A single lysine dominates this site: a long, positively charged side chain near the end of a helix on the target, a YCII-related domain-containing protein from Pseudomonadota. The starting binder, an antibody Fv made of VH and VL, met it with two acids and a stretch of backbone. The structures and binding effects described here are all model predictions, not experimental findings.

Target sequence: MKYYLCKYIPPRADFLPTMSSDERTWMQQHGAYMDDLLEKGVIVAHGPVMDPAGGYGVSLYQIADDGDIAAYTSQDPIVKNGAGHYEHYPMLQLHSRG

Starting binder: VH: EVQLQESGPSLVKPSQTLSLTCSVTGDSLTSKYVSWIRKFPGNKLEYMGYIAYYDETFYHPSLKSRISITRDTSKNQHYLQLSSVTTEDTATYYCANGALQYWGEGTLVTVSA VL: DIVLTQSPATLSVTPGDSVSLSCRASQSVSSFLHWYQQKSHESPRLLIKYASTRVSGIPSRFSGSGSGTDFTLSINSVETEDFGMYFCQQDLTAPETFGGGTKLEIK

The predicted pose of the binder on its target:
């Protein structure tokens, strides 16, 4: 297994308070995608981070050694619709309640 | 708002490499995520793969050994290469954005001896 | 791979009829199921995204329903421009897959 911290970066700093109706739909489907990955055990946790410099999303991945992290994050509806991007940070280990 | 157009040869011989170009105009964020899809005779659609933000790629597992998707951001062009083609690769090839909402017109490629 | 099975394979109707097209997934795709129309010599056109959200500019006679594994595209009062192929597509689980299509043709 290998592990990643993935950071979803919105397209602009004031994204959450200024979302259009389309952007709100994509955010809802982003949540559904994350919940599906959580149920499948691909991620162990996810959630939004409040940062005064601009909010972002975080998710903690555990994938097969031959897996491609970008394959998971590029399938996120919010990325596919052009509403932000991900940064992927390899983790040395990940401890979770499971 | 986003326009895509495929171009390339319409006839390719078996064992050669199929090379196609997708020219993209419009919104810069959606133009950086391009998918390739093909439609076989008999109306079967196959998702081939994509290139996305920061040049991340995905290739369908059945094509992974033969496919390459690249781009030149200075020209707003994306490239599909499929090596070692057979007659089974005869299809109409499309490029589209990541959400498959905006599609090119498609280009028929025939693989024939 | 998630298999999407569309039925019927062909649907012959008269303009003005109302029809329903079925798409079944081999495992849950949640709401990540999309519907396309493709007429002869044209590119696919996205009609419905995320099972039930009609794309801007698509006539209101088109509607989608379902979640999980069973999905329906409904066309209320078919018009002559509606004849052609209809495909469902899922993008929850890679690789993304399409159904085999339903041909809507004039009787």
């Amino acid at each position: 297994m290998k592990y990643y911290l993935c950071k979803y970066i919105p397209p602009r700093a004031d994204f959450l308070p200024t979302m259009s109706s389309d952007e709100r739909t994509w955010m809802q489907q982003h949540g559904a995608y994350m919940d599906d990955l959580l149920e499948k055990g691909v991620i162990v946790a996810h959630g939004p981070v409040m940062d005064p410099a601009g909010g972002y999303g975080v998710s903690l991945y555990q994938i097969a050694d031959d897996g491609d992290i970008a394959a998971y994050t590029s399938q996120d509806p919010i990325v596919k619709n052009g509403a932000g991007h991900y940064e992927h940070y390899p983790m040395l280990q990940l401890h979770s309640r499971g | 708002e986003v326009q895509l157009q495929e171009s390339g040869p319409s006839l390719v011989k078996p064992s050669q490499t199929l090379s196609l170009t997708c020219s993209v105009t419009g919104d810069s964020l959606t133009s950086k995520y391009v998918s390739w899809i093909r439609k076989f005779p008999g109306n079967k659609l196959e998702y081939m793969g994509y290139i996305a933000y920061y040049d991340e790629t995905f290739y369908h597992p059945s094509l992974k050994s033969r496919i390459s998707i690249t781009r030149d951001t200075s020209k707003n062009q994306h490239y599909l290469q499929l090596s070692s083609v057979t007659t089974e690769d005869t299809a109409t090839y499309y490029c589209a954005n990541g959400a498959l909402q905006y599609w090119g017109e498609g280009t028929l490629v025939t693989v024939s001896a | 791979d998630i298999v999407l099975t569309q039925s019927p394979a062909t649907l012959s109707v008269t303009p003005g009829d109302s029809v329903s097209l079925s798409c079944r997934a081999s495992q849950s795709v949640s709401s990540f199921l999309h519907w396309y129309q493709q007429k002869s010599h044209e590119s696919p056109r996205l009609l419905i995204k995320y099972a039930s959200t009609r794309v801007s500019g698509i006539p209101s006679r088109f509607s989608g329903s379902g979640s999980g594994t069973d999905f329906t595209l409904s066309i209320n009062s078919v018009e002559t421009e509606d004849f052609g192929m209809y495909f469902c597509q899922q993008d929850l689980t890679a690789p993304e897959t399409f159904g085999g299509g339903t041909k809507l043709e004039i009787k």

Numbering runs sequentially along each chain. The lysine is target Lys80, which formed salt bridges with VL Asp91 and Glu96 and a backbone-to-backbone hydrogen bond with VH Ala99. Around it, VH Tyr33 covered target Ser74 and Val79, VL Phe32 lay against Ala32, Tyr33 and Pro77, and VH Tyr53 and Tyr54 reached His85. Each candidate below was built on the current lead, the best design up to that point.

### Candidate 1: VL Thr93 and Ala94

Two swaps were made in CDR-L3: glutamate in place of Thr93 and leucine in place of Ala94. The old residues only grazed target Lys40 and Gln75, respectively. With both introduced, the model predicted tighter binding, and the pair became the current lead. Glu93 formed a salt bridge with Lys40, and Leu94 packed against Gln75. Opposite charge and a larger nonpolar surface probably both helped, though their shares cannot be separated.

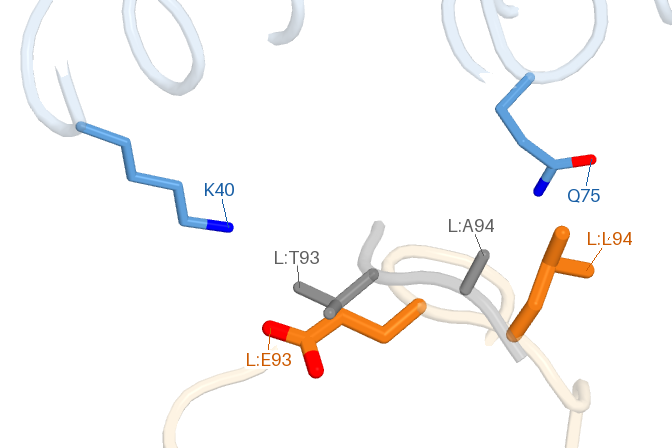
Glutamate in place of VL Thr93 and leucine in place of VL Ala94 (old side chains gray, new ones orange), near target Lys40 and Gln75 (blue). These views use one predicted model apiece and draw its polar contacts as dashes; the discussion ignores those that don't recur across predictions.

### Candidate 2: VH Ala99

The swap was tyrosine in place of Ala99 in CDR-H3, where the alanine packed on target Lys80 and shared a backbone-to-backbone hydrogen bond with it. Predicted verdict: strongly destabilizing for binding. The current lead stood. The model found no reliable placement for Tyr99, so its contacts cannot be read; the likeliest reason is that the space beside Lys80 was too small for a bulky ring.

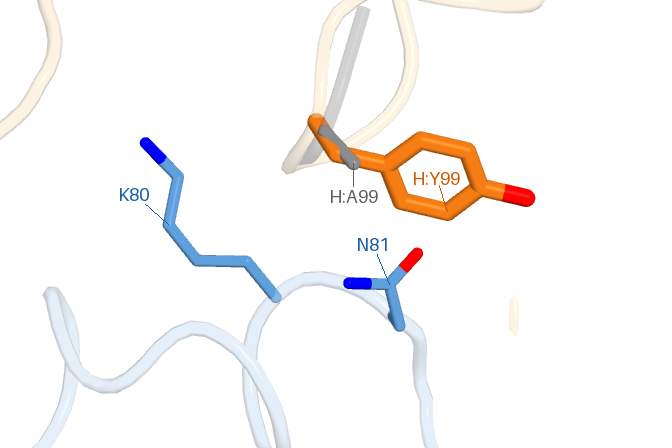
Tyrosine in place of VH Ala99, near target Lys80 and Asn81.

### Candidate 3: VH Tyr54

Lysine in place of Tyr54 was tried in CDR-H2, where the tyrosine packed on target His85. The swap left the predicted hold on the target tighter than the current lead's, and it was carried forward. Lys54 itself made no lasting contact. Elsewhere, VH Tyr50 and Tyr53 gained hydrogen bonds to target Ser74 and His85, and VH Glu56 no longer sat close to the like-charged Asp68. Relief of that repulsion may have contributed.

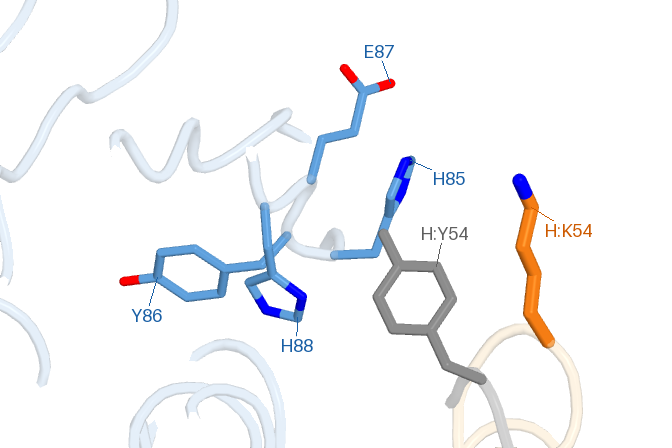
Lysine in place of VH Tyr54, near target His85, Tyr86, Glu87 and His88.

### Candidate 4: VH Val34

Isoleucine in place of Val34 altered a CDR-H1 residue that touched nothing on the target. With it introduced, predicted binding held steady, and the current lead was kept. Ile34 made no target contact either, and the only recorded loss was packing between VH Leu29 and target Gly82. One similar nonpolar side chain had replaced another, away from the interface.

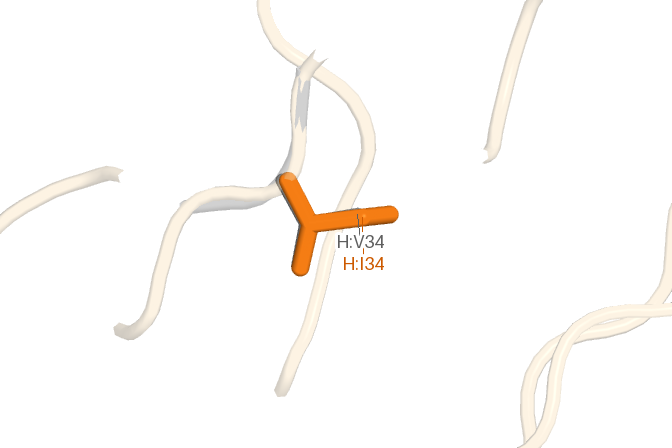
Isoleucine in place of VH Val34, with no target residue close enough to be drawn.

### Candidate 5: VH Tyr53 and VL Leu92

Arginine in place of VH Tyr53 was paired with isoleucine in place of VL Leu92. Tyr53 had packed on and hydrogen-bonded to target His85; Leu92 made only marginal contacts, among them Tyr33 and Asp36. Predicted verdict: neutral for binding. The current lead was unchanged. Arg53 kept the packing on His85 and hydrogen-bonded to the backbone of Gly82 and Gly84, while Ile92 packed on Tyr33. The new polar contacts probably offset the lost bond to His85.

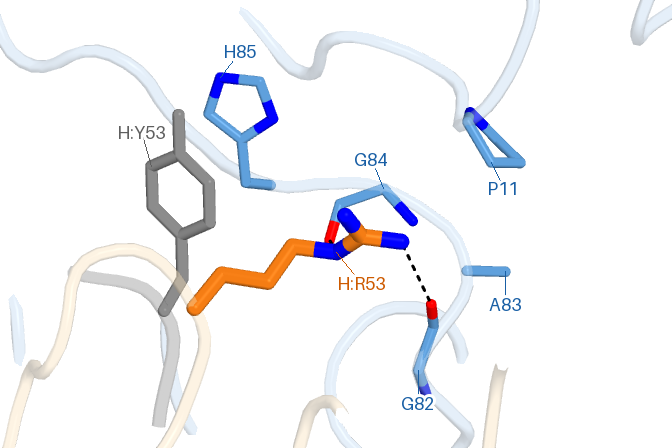
Arginine in place of VH Tyr53, near target Pro11, Gly82, Ala83, Gly84 and His85.

### Candidate 6: VH Tyr33, VL Asp91 and VL Leu94

Three swaps came together: phenylalanine in place of VH Tyr33, threonine in place of VL Asp91, and alanine in place of VL Leu94. Tyr33 packed on target Ser74, Val79 and Lys80 and hydrogen-bonded to Gln75 and the backbone of Ser74. Asp91 held Lys80 by a salt bridge, and Leu94 packed on Ala71 and Gln75. Together they left the predicted hold far looser than the current lead's, which remained in place. No dependable pose emerged to show the new contacts. Threonine cannot supply the lost negative charge, but the blame cannot be divided among the three.

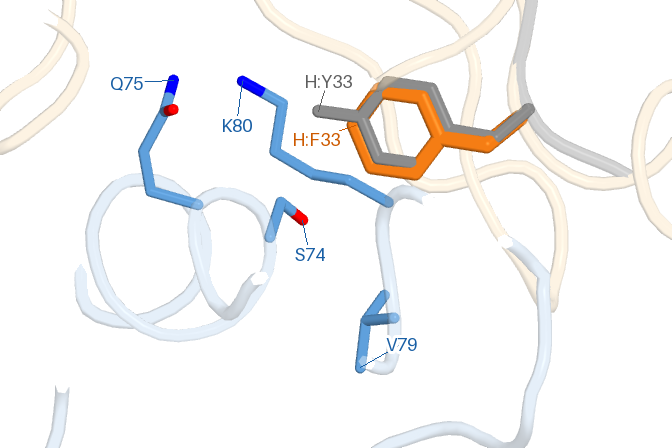
Phenylalanine in place of VH Tyr33, near target Ser74, Gln75, Val79 and Lys80.

### Candidate 7: VL Leu94

Methionine in place of Leu94 changed the CDR-L3 residue that packed on target Ala71 and Gln75. With this swap alone, the model predicted looser binding, and the current lead was retained. Met94 still packed on Gln75 but lost Ala71. The more flexible methionine probably filled this small nonpolar patch less well.

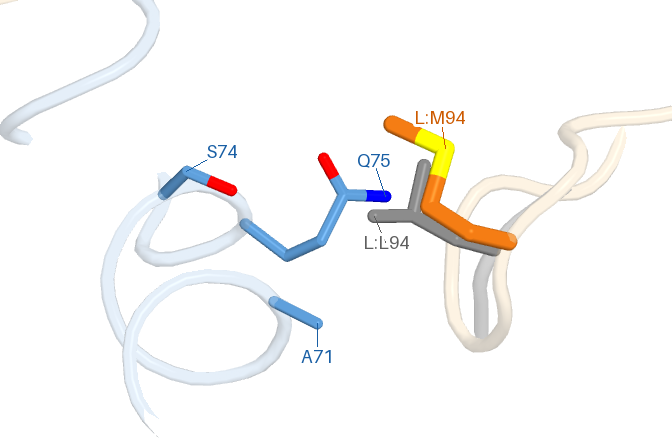
Methionine in place of VL Leu94, near target Ala71, Ser74 and Gln75.

### Candidate 8: VH Tyr53 and VH Ala99

Arginine in place of Tyr53 returned, now with aspartate in place of Ala99. Tyr53 packed on and hydrogen-bonded to target His85, while Ala99 shared its backbone-to-backbone bond with Lys80. Predicted verdict: strongly destabilizing for binding. The current lead held its place. Arg53 made the same contacts as in Candidate 5, but Asp99 lost the backbone bond and merely brushed Lys80 and Asn81. Since Arg53 had been tolerated earlier, Asp99 is the likelier cause, its opposite charge to Lys80 notwithstanding.

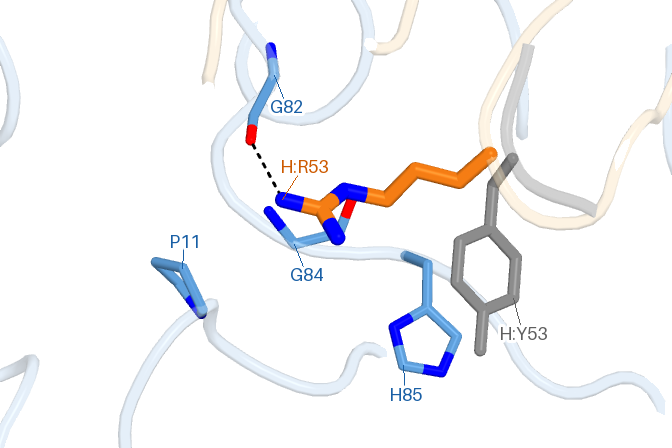
Arginine in place of VH Tyr53, near target Pro11, Gly82, Gly84 and His85.

### Candidate 9: VH Gly98, VL Ser30 and VL Phe32

The swaps were valine in place of VH Gly98, arginine in place of VL Ser30, and leucine in place of VL Phe32. Gly98 gave a backbone hydrogen bond to target Lys80, Ser30 lay near Asp36, and Phe32 packed on Tyr33 and Pro77. The trio left the predicted hold far looser than the current lead's, so nothing was carried forward. The new contacts could not be placed reliably. Leucine lacks the aromatic ring of Phe32, which may have mattered, but no single swap can be singled out.

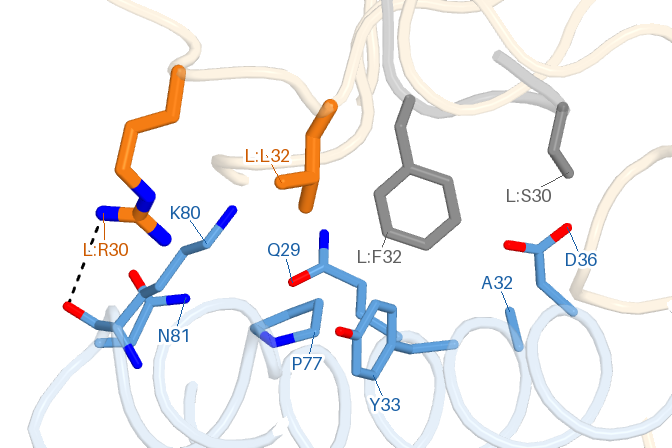
Leucine in place of VL Phe32 and arginine in place of VL Ser30, near target Ala32, Tyr33, Asp36 and Pro77.

### Candidate 10: VH Phe58, VH Gln101 and VL Leu94

Tyrosine in place of VH Phe58 and valine in place of VH Gln101 changed residues without lasting target contacts. Alanine in place of VL Leu94 changed one that packed on target Ala71 and Gln75. With all three introduced, the model predicted looser binding, and the current lead stayed. Tyr58 grazed Ala71, Val101 touched nothing, and Ala94 only grazed Gln75. VH Tyr33 and Tyr53 also lost hydrogen bonds to Gln75 and His85. Alanine's smaller nonpolar surface is a probable, though not isolated, cause.

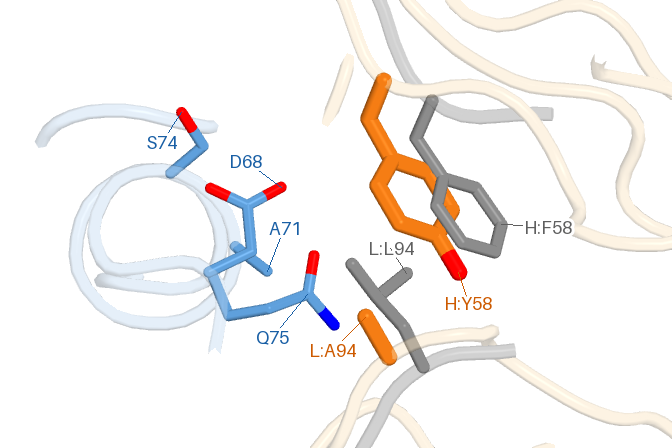
Alanine in place of VL Leu94 and tyrosine in place of VH Phe58, near target Asp68, Ala71, Ser74 and Gln75.

### Candidate 11: VH Gly98, VL Phe32 and VL Glu96

Here glutamine in place of VH Gly98, methionine in place of VL Phe32, and asparagine in place of VL Glu96 were combined. Gly98 offered a backbone hydrogen bond to target Lys80, Phe32 packed on Tyr33 and Pro77, and Glu96 hydrogen-bonded to Gln75 and formed a salt bridge with Lys80. Predicted verdict: strongly destabilizing for binding. The current lead was not replaced. The model gave no trustworthy view of the new contacts. Neutral asparagine cannot form a salt bridge with Lys80, a plausible part of the loss.

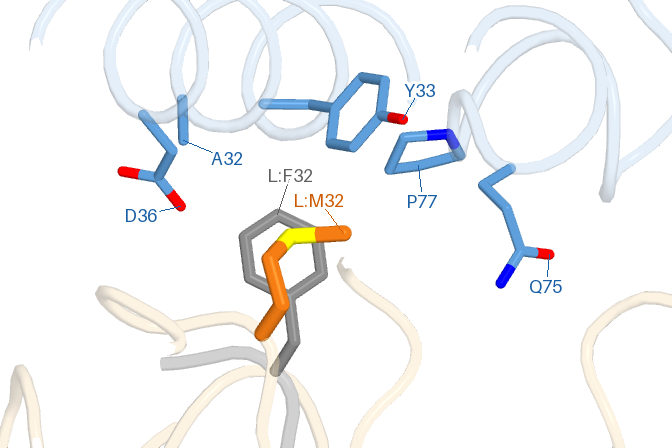
Methionine in place of VL Phe32, near target Ala32, Tyr33, Asp36, Gln75 and Pro77.

### Candidate 12: VH Ser31

Glycine in place of Ser31 changed a CDR-H1 residue with no lasting target contact. The swap left the predicted hold tighter than the current lead's and was carried forward. Gly31 touched nothing itself. Nearby contacts rearranged: VH Ala99 packed on target Lys80, VL Phe32 on Ala32, and VL Glu93 bridged Lys40, while VH Leu29 lost its packing on Trp26 and Gly82. These mixed changes do not fully explain the gain.

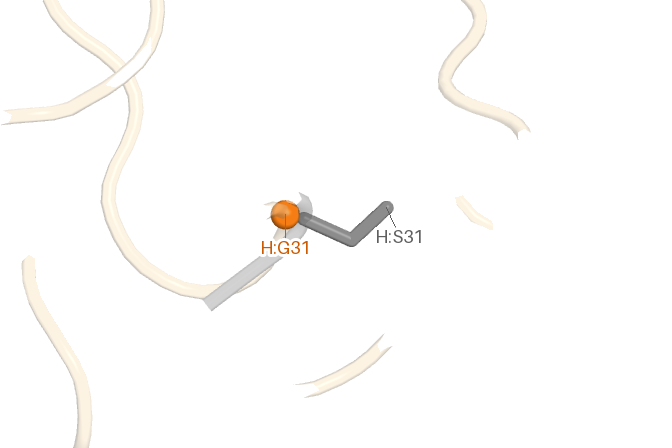
Glycine in place of VH Ser31, with no target residue close enough to be drawn.

### Candidate 13: VH Tyr33

Phenylalanine in place of Tyr33 was now tested alone. The tyrosine packed on target Ser74, Val79 and Lys80 and hydrogen-bonded to Gln75 and the backbone of Ser74. With the swap introduced, predicted binding was steady, and the current lead was kept. Phe33 preserved all the packing but lost both hydrogen bonds, suggesting that the aromatic ring mattered more here than the hydroxyl.

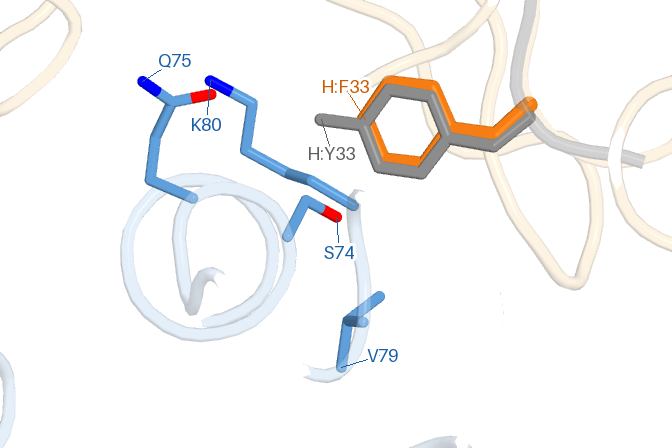
Phenylalanine in place of VH Tyr33, tested alone, near target Ser74, Gln75, Val79 and Lys80.

### Candidate 14: VH Thr30, VL Tyr50 and VL Asp91

Valine in place of VH Thr30, glutamate in place of VL Tyr50, and isoleucine in place of VL Asp91 were joined. Thr30 grazed target Asn81 and Gly82; Tyr50 packed on Gln29 and Pro77 and hydrogen-bonded to Asn81; Asp91 bridged Lys80 and gave a backbone hydrogen bond to Gln75. Predicted verdict: strongly destabilizing for binding. The current lead remained. The binder shifted on the target, Glu50 kept only slight contacts, and Ile91 retained the backbone bond but not the salt bridge. Loss of the charge facing Lys80 probably contributed.

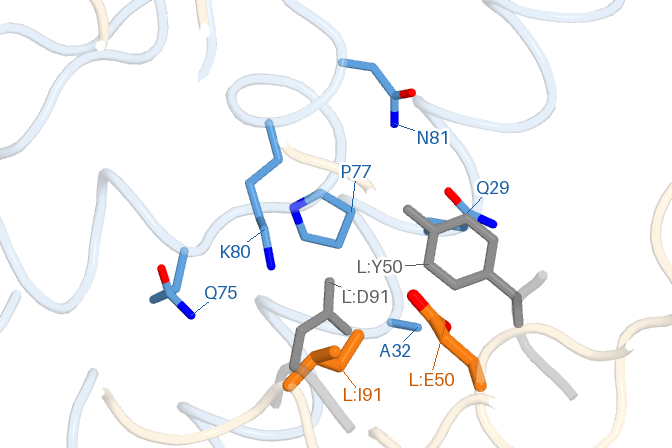
Glutamate in place of VL Tyr50 and isoleucine in place of VL Asp91, near target Gln29, Pro77, Lys80 and Asn81.

### Candidate 15: VH Tyr33 and VL Phe32

Valine in place of VH Tyr33 was combined with tryptophan in place of VL Phe32. Tyr33 had the packing and hydrogen bonds described for Candidate 13; Phe32 packed on target Ala32, Tyr33 and Pro77. The pair left the predicted hold far looser than the current lead's, which stood. Trp32 kept its predecessor's packing and added a hydrogen bond to Asp36, whereas Val33 only skimmed Val79. The missing ring at VH 33 is the likelier weakness.

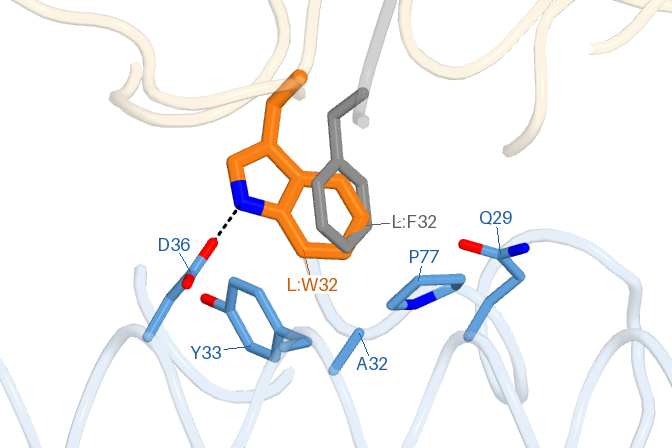
Tryptophan in place of VL Phe32, near target Gln29, Ala32, Tyr33, Asp36 and Pro77.

### Candidate 16: VH Tyr33 and VH Glu56

Arginine in place of Tyr33 was joined by proline in place of Glu56, whose old side chain packed on target Ala70. Tyr33 again supplied packing and hydrogen bonds around Ser74 and Gln75. With both introduced, the model predicted much looser binding, and the current lead was kept. Arg33 retained the hydrogen bonds but packed only on Lys80, Pro56 touched nothing, and the binder shifted. Placing arginine against the like-charged Lys80 probably hurt, though proline's share is unknown.

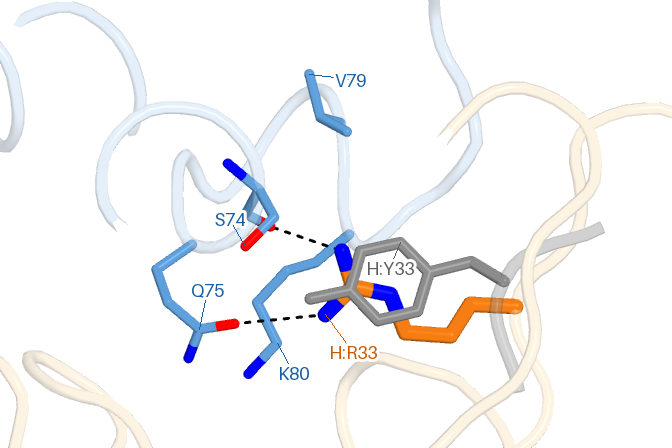
Arginine in place of VH Tyr33, near target Ser74, Gln75, Val79 and Lys80.

### Candidate 17: VH Tyr33, VL Ser31 and VL Phe32

The swaps were histidine in place of VH Tyr33, arginine in place of VL Ser31, and histidine in place of VL Phe32. Tyr33 and Phe32 made the packing contacts already described, and Ser31 hydrogen-bonded to target Gln29. Predicted verdict: destabilizing for binding. The current lead was unchanged. His33 lost Val79 and both hydrogen bonds, Arg31 made no lasting contact, and His32 packed only on Tyr33 while bonding to Asp36. Smaller, more polar rings probably suited these nonpolar surfaces less well.

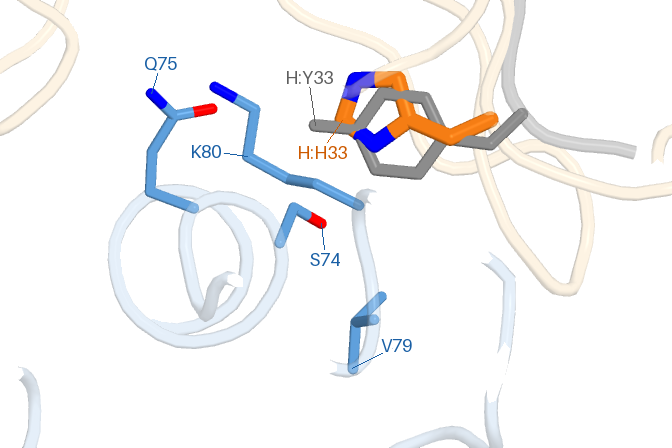
Histidine in place of VH Tyr33, near target Ser74, Gln75, Val79 and Lys80.

### Candidate 18: VH Thr30, VH Glu56 and VH Phe58

Alanine in place of Thr30, arginine in place of Glu56, and tyrosine in place of Phe58 were combined. Thr30 grazed target Asn81 and Gly82, Glu56 packed on Ala70, and Phe58 had no lasting contact. The trio left the predicted hold tighter than the current lead's and was carried forward. Arg56 kept Ala70, packed on His88, and hydrogen-bonded to His88 and the backbone of Tyr86. Lys54 now formed a salt bridge with Glu87, and Tyr53 hydrogen-bonded to His85 and Glu87. Ala30 and Tyr58 made no lasting contacts, so Arg56 is the likeliest source of the gain.

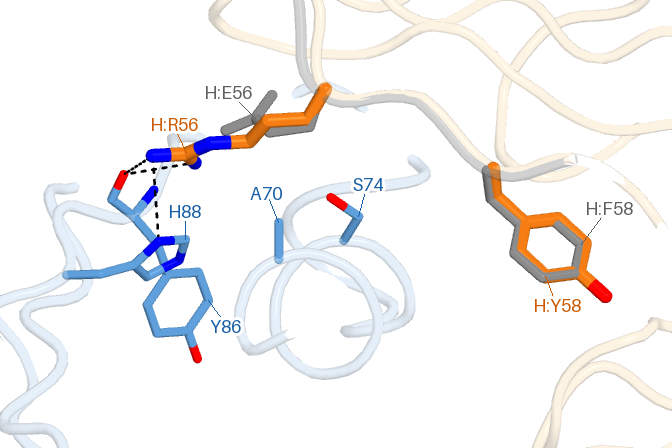
Arginine in place of VH Glu56 and tyrosine in place of VH Phe58, near target Ala70, Ser74, Tyr86 and His88.

### The best design

Candidate 18 was the overall best, with predicted binding far tighter than the starting binder's. It combined the swaps from Candidates 1, 3, 12 and 18.

Final binder: VH: EVQLQESGPSLVKPSQTLSLTCSVTGDSLAGKYVSWIRKFPGNKLEYMGYIAYKDRTYYHPSLKSRISITRDTSKNQHYLQLSSVTTEDTATYYCANGALQYWGEGTLVTVSA VL: DIVLTQSPATLSVTPGDSVSLSCRASQSVSSFLHWYQQKSHESPRLLIKYASTRVSGIPSRFSGSGSGTDFTLSINSVETEDFGMYFCQQDLELPETFGGGTKLEIK

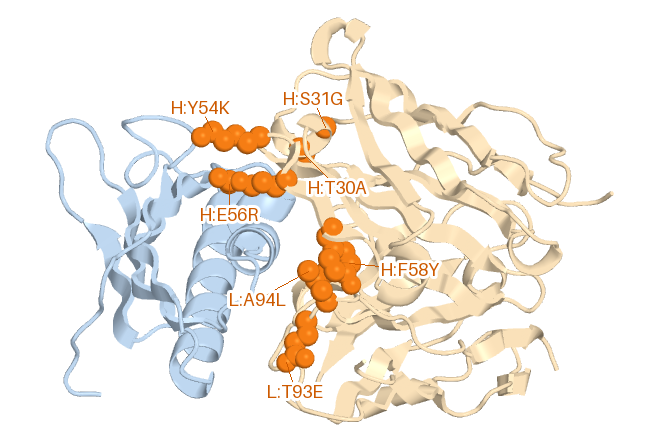
The whole final complex, with the target pale blue, the binder pale orange, and side chains that differ from the start shown as orange spheres.

### What this target wants from a binder

The predictions favor acids in CDR-L3 facing the target's lysines: Asp91 and Glu96 toward Lys80, and Glu93 toward Lys40. Neutral replacements at 91 and 96 appeared only in losing combinations, so their individual costs remain uncertain. At VL 94, leucine is favored over methionine, which lost ground alone; alanine did so only in company.

VH 33 calls for a large aromatic side chain. Phenylalanine matched tyrosine when tested alone, while valine, arginine and histidine all appeared in weaker combinations. VL Phe32 likewise seems best kept, although every test there was combined with other swaps. VH 99 favors a small residue: tyrosine failed alone, and aspartate is the probable culprit in its pair. Keeping Gly98 is also prudent, but less firmly supported.

Toward target Glu87 and His88, the predictions favor basic residues at VH 54 and 56, with the credit for Arg56 still shared with its companions. VH 53 accepted tyrosine or arginine. Glycine at VH 31 helped without a contact that explains why. The main things to avoid are bulk at VH 99, loss of the ring at VH 33, and loss of negative charge opposite Lys80.